# Changing a nanobody's interface with an M48 family peptidase

Target, an M48 family peptidase from Eubacteriales: MGGISLQYQLLRSKRKTIAISFDRDGNLIVKAPLWVAKRETDRFVESKRDWILSTSKRLQMAREKEAALRLQLENGDELYYLGEKRVLIVVREDRSRTKINDVCGRLVMTVPYEADYAYKREQLEKWYRKQALCVFKEKAREFAGTIGVSFQDIHIKDQKSRWGSCSSKGNLNFNWRILMAPEPVCDYVIIHELCHLVYMDHSADFWHLVEQLCPSYRQYKKWLRDRADLLYKF

Starting nanobody: QVQLQESGGGLVQPGGSLRLSCAASGSISSLLPVGWYRQPPGKQREWVATIFRRGTLYYADSVKGRFAISRDNAKNTVYLQMNDLKPEDTAVYYCNAHQPGSASWGQGTQVTVSS

Computed backbone of the complex, before any changes:
């Protein structure tokens, strides 16, 4: 009943040191120089066993806690629209199509009796995407007019690696989940992508332009880094 | 790239006024935002005010109601009228302008508010 060898994915690259990390699924990743023998990476990993096991356990507990907190889209669930709370009300009727109405701090979702989580989730996402397109178009038009730039089209996306992007042709892409963020945070994301119509990089000049439209942009950037979990509750 | 030159700095008593000018070597009507920054002694440069291409004005909270930014397109000049000056307004004031892909900064003008 001795120690079991820790399983890991070995990635070799042009580097000088061995590094240990975990991917988002909790898999152990080891990055090593091209010439380092497997025997040496095994020894390094074993030397860090206590840290690896305690870190892995902590990350697993965090993932289980997040899964337990994910909304099941039932009556009383709290959803957000530009940082304002909406209480979900699920109404079950025998009808051919679902509708969602935003009334007095409530999102009233009318669904068939058989609607399961996946059906409700899909209908709710469709509603958020429709609202996001309308809201983001209006905000982008207003900010673009202020700056003195023009954009082509706005597209609603679900990109996991970024909240927005700007193509060289002037098309703006936004993750629909930004509509759940506080309004100033949503404004910051839109302003950020519009500023790419002037600067295609993240130079000091780019950030000076962002600051002139959004002086508090640092706190909104921080919010997105620290509170993105609030945008993924379903 | 347009050249910018600030002028109008000086020494003034608390409660006094100064008008800064930012003269551009080319047409400012084609520039995107034009703004003022300042660098207080021993501190990082901070944003003060901006005039956007179509005339919208934004101000930092610390200067709202005391400072007014304006532009004269015929003279290719942006102004910063500074009223009710306080010791904490002491700084080197820089103007800044944006164009697609580039920005311009002036050399700065010293404003000192002291009794």
């Amino acid at each position: 009943m001795g120690g079991i060898s820790l399983q890991y994915q070995l990635l070799r690259s042009k580097r000088k040191t061995i590094a240990i990390s975990f991917d988002r699924d909790g898999n152990l990743i080891v990055k090593a120089p091209l010439w380092v023998a497997k025997r040496e990476t095994d020894r390094f990993v074993e030397s860090k066993r206590d840290w690896i096991l305690s870190t892995s356990k902590r990350l697993q507990m965090a993932r289980e806690k997040e899964a337990a907190l994910r909304l099941q889209l039932e009556n009383g669930d709290e959803l957000y629209y530009l940082g304002e709370k909406r209480v979900l009300i699920v109404v079950r009727e025998d009808r051919s199509r679902t509708k969602i109405n935003d009334v007095c701090g409530r999102l009233v979702m009318t669904v068939p009796y058989e609607a399961d989580y996946a059906y409700k989730r899909e209908q709710l996402e469709k509603w958020y995407r429709k609202q996001a397109l309308c809201v983001f178009k209006e905000k982008a038009r207003e900010f673009a007019g202020t700056i003195g730039v023009s954009f082509q089209d706005i597209h609603i996306k679900d990109q996991k690696s970024r909240w927005g992007s700007c193509s060289s042709k002037g098309n703006l892409n936004f993750n629909w989940r930004i509509l759940m963020a506080p309004e100033p945070v949503c404004d910051y994301v839109i302003i950020h992508e519009l500023c790419h119509l002037v600067y295609m990089d993240h130079s000091a000049d780019f950030w000076h332009l962002v600051e002139q439209l959004c002086p508090s942009y640092r706190q909104y950037k921080k919010w997105l880094r620290d509170r993105a979990d609030l945008l993924y509750k379903f | 790239q347009v050249q910018l030159q600030e002028s109008g700095g000086g020494l003034v008593q608390p409660g006094g006024s100064l008008r800064l000018s930012c003269a551009a070597s080319g047409s400012i009507s084609s520039l995107l935002p034009v703004g003022w920054y300042r660098q207080p002694p021993g501190k990082q440069r901070e944003w003060v005010a901006t005039i956007f291409r179509r005339g919208t004005l934004y101000y930092a909270d610390s200067v709202k109601g005391r400072f007014a930014i304006s532009r004269d397109n015929a003279k290719n000049t942006v102004y910063l009228q500074m009223n009710d000056l306080k010791p904490e307004d002491t700084a080197v004031y820089y103007c800044n302008a944006h164009q697609p892909g580039s920005a311009s900064w002036g050399q700065g003008t010293q404003v000192t508010v002291s009794s």

The site was mostly helical. The target's Thr146 and Leu213 met the binder's CDR2, while its Val198, Tyr199, Asp205 and Leu209 faced CDR3. Target His208 and Gln212 also contacted the binder's framework. Numbering is sequential along each chain, not by an antibody scheme.

All structures and binding outcomes here were computed, not measured.

## Candidate 1: F52G/T56I/Y58T

With F52G/T56I/Y58T, predicted affinity fell sharply from the starting baseline. The binder's Phe52, Thr56 and Tyr58 had together covered target Thr146 and Leu213, and the variant could not be placed reliably. Removing both rings probably stripped that cover, though no change was isolated.

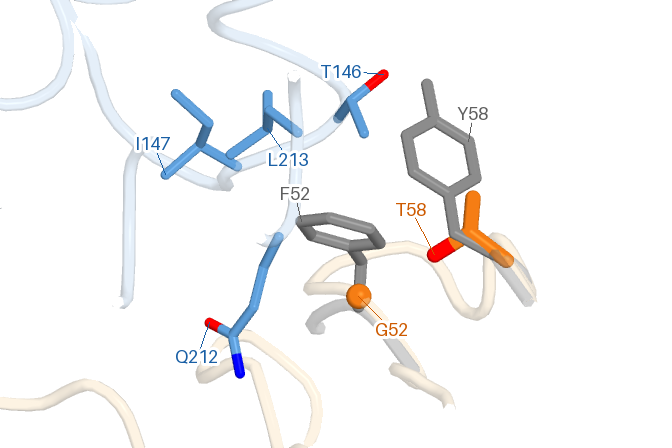
F52G/Y58T overlaid on the earlier pose near target Thr146 and Leu213, with old side chains gray, new ones orange and target residues blue. In every panel, a dashed line is a polar contact in that particular model; the text counts only contacts that most of the models share.

## Candidate 2: R54G/A103I

Next came R54G/A103I, giving a much looser predicted binder. Binder position 54 went from grazing target Gly145 to grazing Thr146. Ile103 kept alanine's contact with target Asp205 and also reached His208, whose backbone lost its hydrogen bond from binder Tyr37. The bulkier side chain may have disturbed the framework's fit.

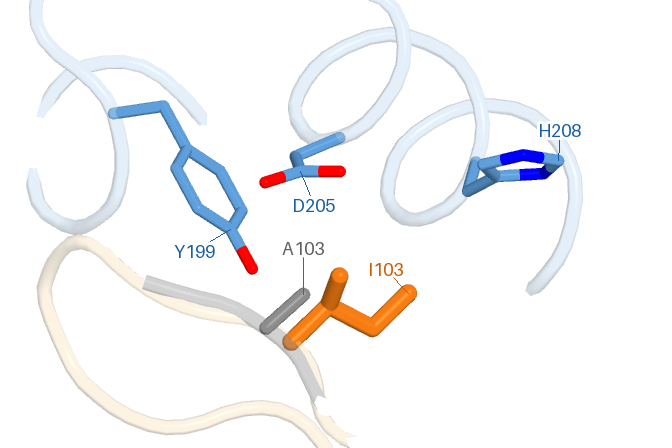
A103I beside target Tyr199, Asp205 and His208.

## Candidate 3: L32Y/G101T

The binding outlook for L32Y/G101T was likely negative. Binder Tyr32 stayed against target Val198 but traded Gly148 for Val149. Thr101 only brushed target Val198 and Tyr199, losing glycine's backbone hydrogen bond to Val198, a plausible cost.

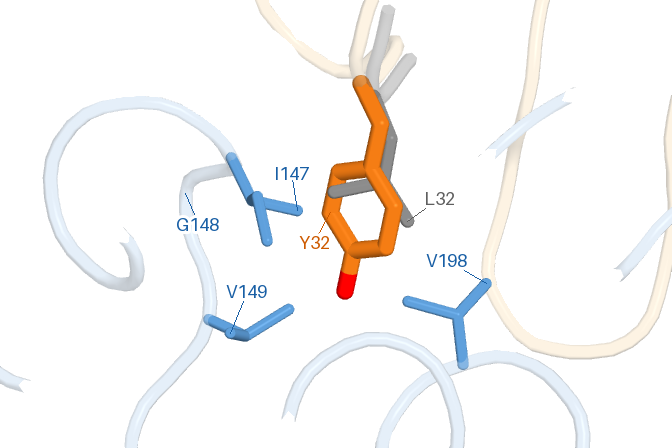
L32Y near target Gly148, Val149 and Val198.

## Candidate 4: T50Q/N96Y

The sequence containing T50Q/N96Y was predicted to bind far more loosely. Binder Thr50 had rested against target Gln212 while Asn96 hydrogen-bonded to it. No dependable complex emerged, perhaps because enlarging both crowded the same glutamine.

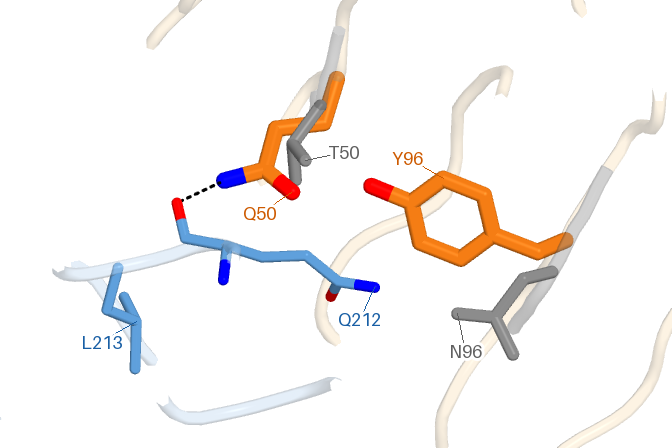
T50Q/N96Y near target Gln212 and Leu213.

## Candidate 5: Y58Q/H98Y

In the Y58Q/H98Y variant, the modelled interaction was greatly weakened. Binder Tyr58 had contacted target Leu213, and His98 had sat among target Tyr199, His208 and Leu209, hydrogen-bonding to Tyr199 and Gln212. Tyrosine may be too large for that space, but the variant's placement was too uncertain to tell.

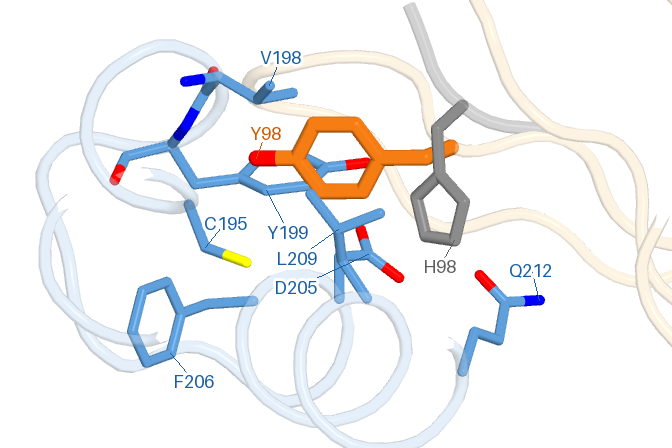
H98Y overlaid on the earlier pose among target Tyr199, Asp205, Leu209 and Gln212.

## Candidate 6: P33I/H98E/S102V

Built from the same baseline, P33I/H98E/S102V was much the weaker binder in prediction, with no trustworthy pose. Binder Pro33 and His98 had both contacted target Leu209, and Ser102's backbone had bonded to Tyr199. Burying glutamate's charge beside a leucine could be costly, although the other changes may have contributed.

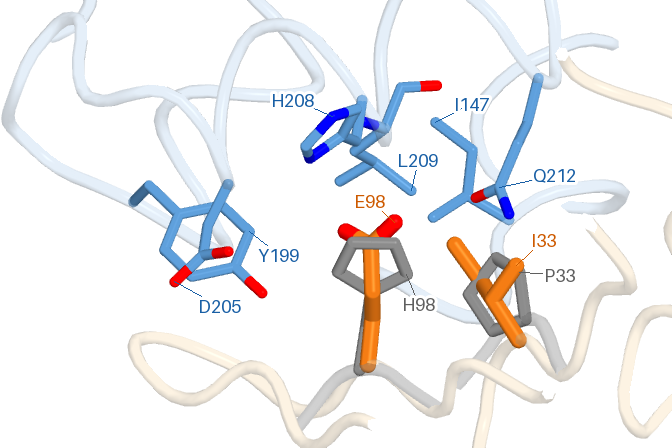
H98E/P33I overlaid on the earlier pose near target Tyr199, His208 and Leu209.

## Candidate 7: G35D/T56P/S102E

As a result of G35D/T56P/S102E, computed affinity dropped steeply. Binder Gly35 had skimmed target Gln212, Thr56 had met Thr146, and Ser102 had bonded to Tyr199. The new contacts could not be established. An acid in glycine's small space, or proline distorting CDR2, might explain the loss.

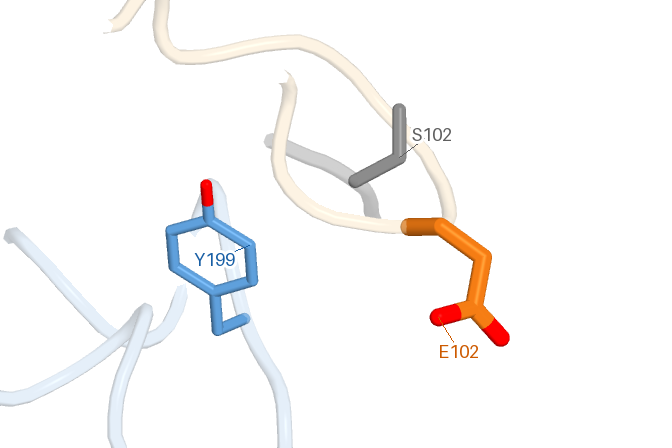
S102E overlaid on the earlier pose beside target Tyr199.

## Candidate 8: P33G/Y58R

Next came P33G/Y58R, giving a tighter predicted binder that became the baseline. Gly33 gave up proline's contact with target Leu209. Where Tyr58 had leaned on target Leu213, Arg58 hydrogen-bonded to its backbone, and binder Tyr37 gained a bond to target Gln212.

Carbonyls near a helix end often lack partners, so a long hydrogen-bond donor like arginine plausibly suited this spot. Neither change was tested alone, however.

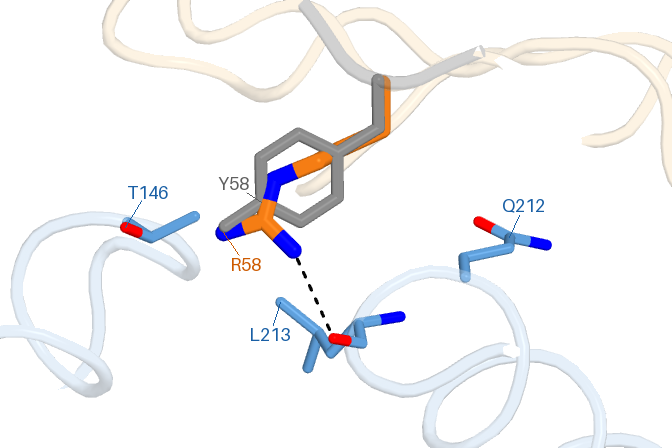
Y58R near target Thr146, Gln212 and Leu213.

## Candidate 9: G33L/R54F/P100K

For G33L/R54F/P100K the binding outlook was likely positive, and these changes joined Arg58 in the baseline. Leu33 lightly touched target Leu209 and Gln212, where glycine had made no stable contact. Phe54 lay against target Gly148, whereas arginine had lain against Gly145. Lys100 grazed target Leu197 as well as Val198.

Glycine leaves backbone exposed for a flat ring to cover, which may have favored Phe54. The credit is uncertain, since other contacts shifted too: binder Tyr37 and His98 lost their hydrogen bonds to target Gln212, and His98 gained contact with Asp205.

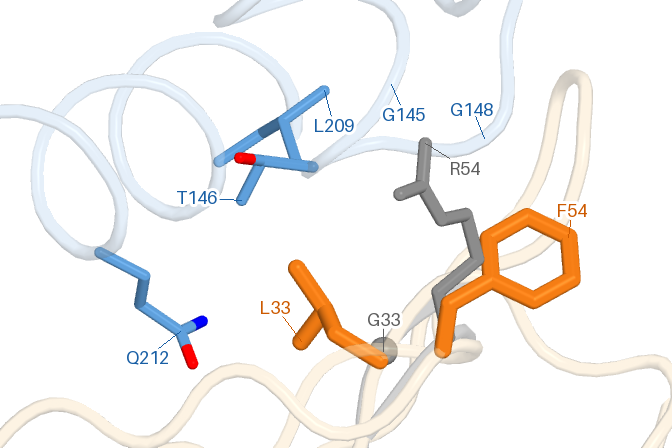
R54F/G33L near target Gly145, Gly148, Leu209 and Gln212.

## Candidate 10: N96Y/G101D

The sequence carrying N96Y/G101D was expected to bind more loosely than the new baseline. Binder Tyr96 still hydrogen-bonded to target Gln212, and Asp101 kept the backbone bond to Val198. However, Tyr96 now pressed against Gln212 while binder Tyr37, Trp47 and Thr50 lost their packing there, suggesting that the ring displaced its neighbors.

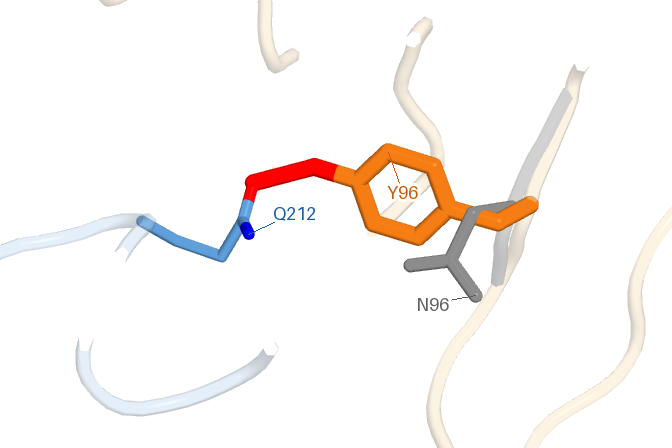
N96Y beside target Gln212.

## Candidate 11: L33H/R58M/K100L

In the L33H/R58M/K100L variant, the predicted interaction was severely weakened, leaving no reliable pose. Binder Leu33 and Lys100 had made only glancing contacts. Methionine cannot replace Arg58's hydrogen bond to target Leu213, making it a reasonable but unproven suspect.

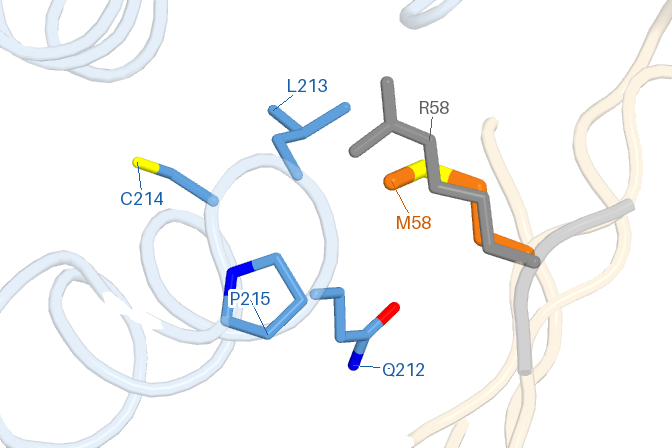
R58M near target Leu213 and Pro215.

## Candidate 12: F52M/H98M

The F52M/H98M variant was modelled as neither clearly stronger nor weaker, so the baseline stayed. Met52 kept target Leu213 but lost Thr146. Met98 retained histidine's packing against target Tyr199, Asp205, His208 and Leu209 without its hydrogen bond to Tyr199, which bonded to binder Gln99's backbone instead. Flexible, nonpolar methionine apparently filled both spaces adequately, though opposing effects could have cancelled.

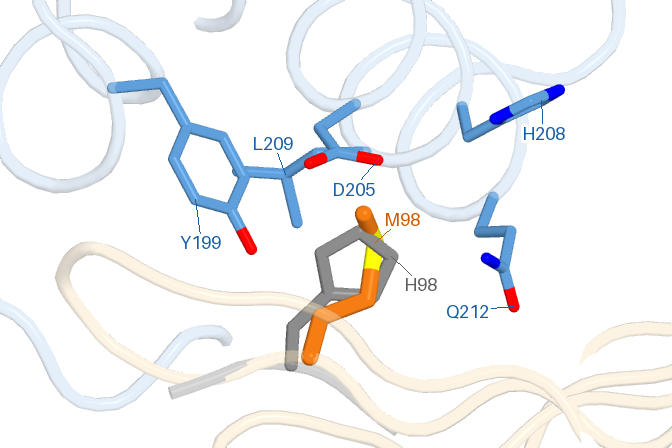
H98M among target Tyr199, Asp205, His208 and Leu209.

## Candidate 13: F52I/G101W/S102Y

With F52I/G101W/S102Y, expected affinity decreased greatly. Yet Ile52 still contacted target Thr146 and Leu213, and Trp101 and Tyr102 kept their backbone bonds to Val198 and Tyr199. Binder Thr56 lost target Thr146, while Leu33 and Tyr37 gained interactions. These contacts do not explain so large a drop.

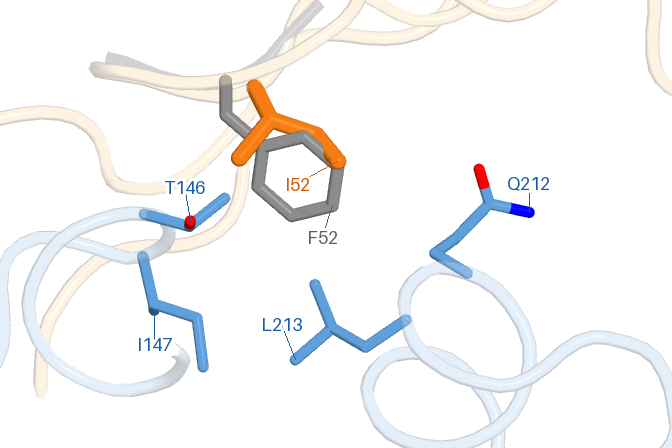
F52I near target Thr146 and Leu213.

## Candidate 14: G35A/N96Y/K100N

Evaluating G35A/N96Y/K100N gave a far looser predicted binder. Ala35 and Asn100 kept their predecessors' faint contacts. Tyr96 left target Gln212 to bond with Asp205 and lie against His208. Binder Tyr37 and Trp47 exchanged packing against Gln212 for hydrogen bonds, and Tyr37 lost its packing against His208. Again, tyrosine seemed to disrupt the framework's fit.

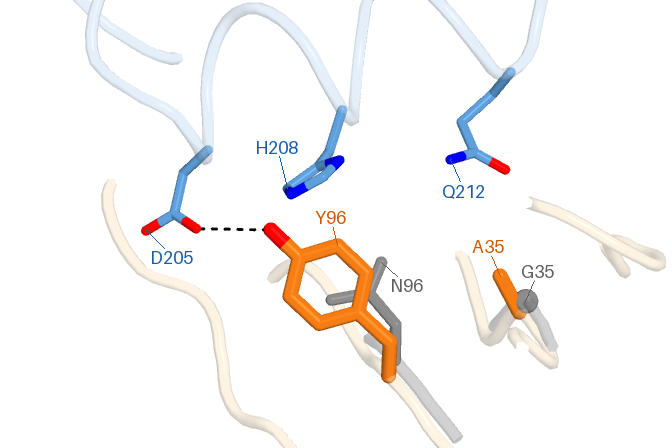
N96Y/G35A near target Asp205, His208 and Gln212.

## Candidate 15: F52E/N96R

The predicted binding outlook for F52E/N96R was strongly negative, and no convincing complex formed in the model. Glutamate replaced the binder ring covering target Thr146 and Leu213, while arginine replaced the compact partner of target Gln212. Either buried charge or crowding could have been responsible.

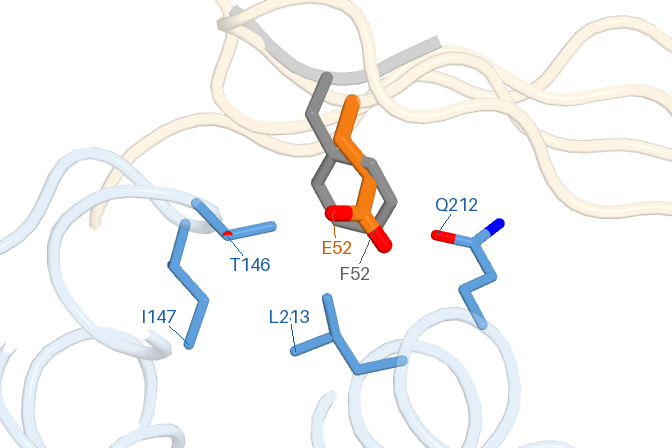
F52E near target Thr146, Ile147 and Leu213.

## The final design

Candidate 9 was best overall, carrying P33L/R54F/Y58R/P100K relative to the start, and its predicted binding was far better than the starting nanobody's.

Final sequence: QVQLQESGGGLVQPGGSLRLSCAASGSISSLLLVGWYRQPPGKQREWVATIFRFGTLRYADSVKGRFAISRDNAKNTVYLQMNDLKPEDTAVYYCNAHQKGSASWGQGTQVTVSS

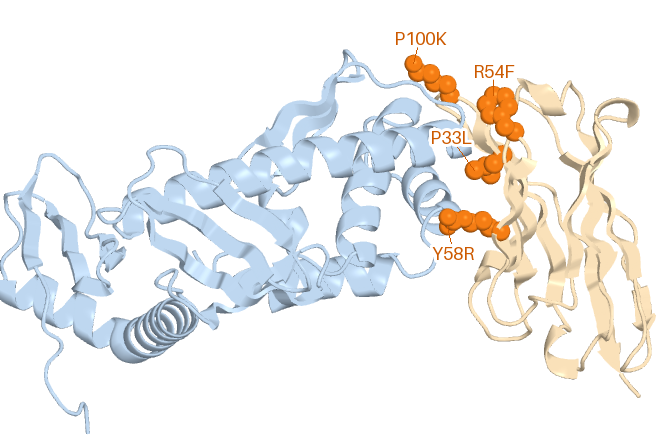
The final complex, with the target pale blue, the binder pale orange and side chains that differ from the start as orange spheres.

## What this target wants

Changes always came in groups, so these preferences are inferences. In the binder's CDR2, the predictions favored phenylalanine or methionine at 52 against target Leu213, arginine at 58 bonding to that leucine's backbone, and a flat ring at 54 over target Gly148.

Around target His208 and Gln212, they favored keeping the binder's aromatic Tyr37, Trp47 and Trp105 alongside compact, polar Thr50 and Asn96. In CDR3, histidine or methionine suited position 98, while Gly101 and Ser102 held target Val198 and Tyr199 through backbone hydrogen bonds.

The predictions disfavored combinations with bulky residues at 96, acids at 52 or 98, glycine or isoleucine at 52, or replacements for Gly35, Gly101 or Ser102. Extra hydrogen bonds alone did not guarantee better predicted binding.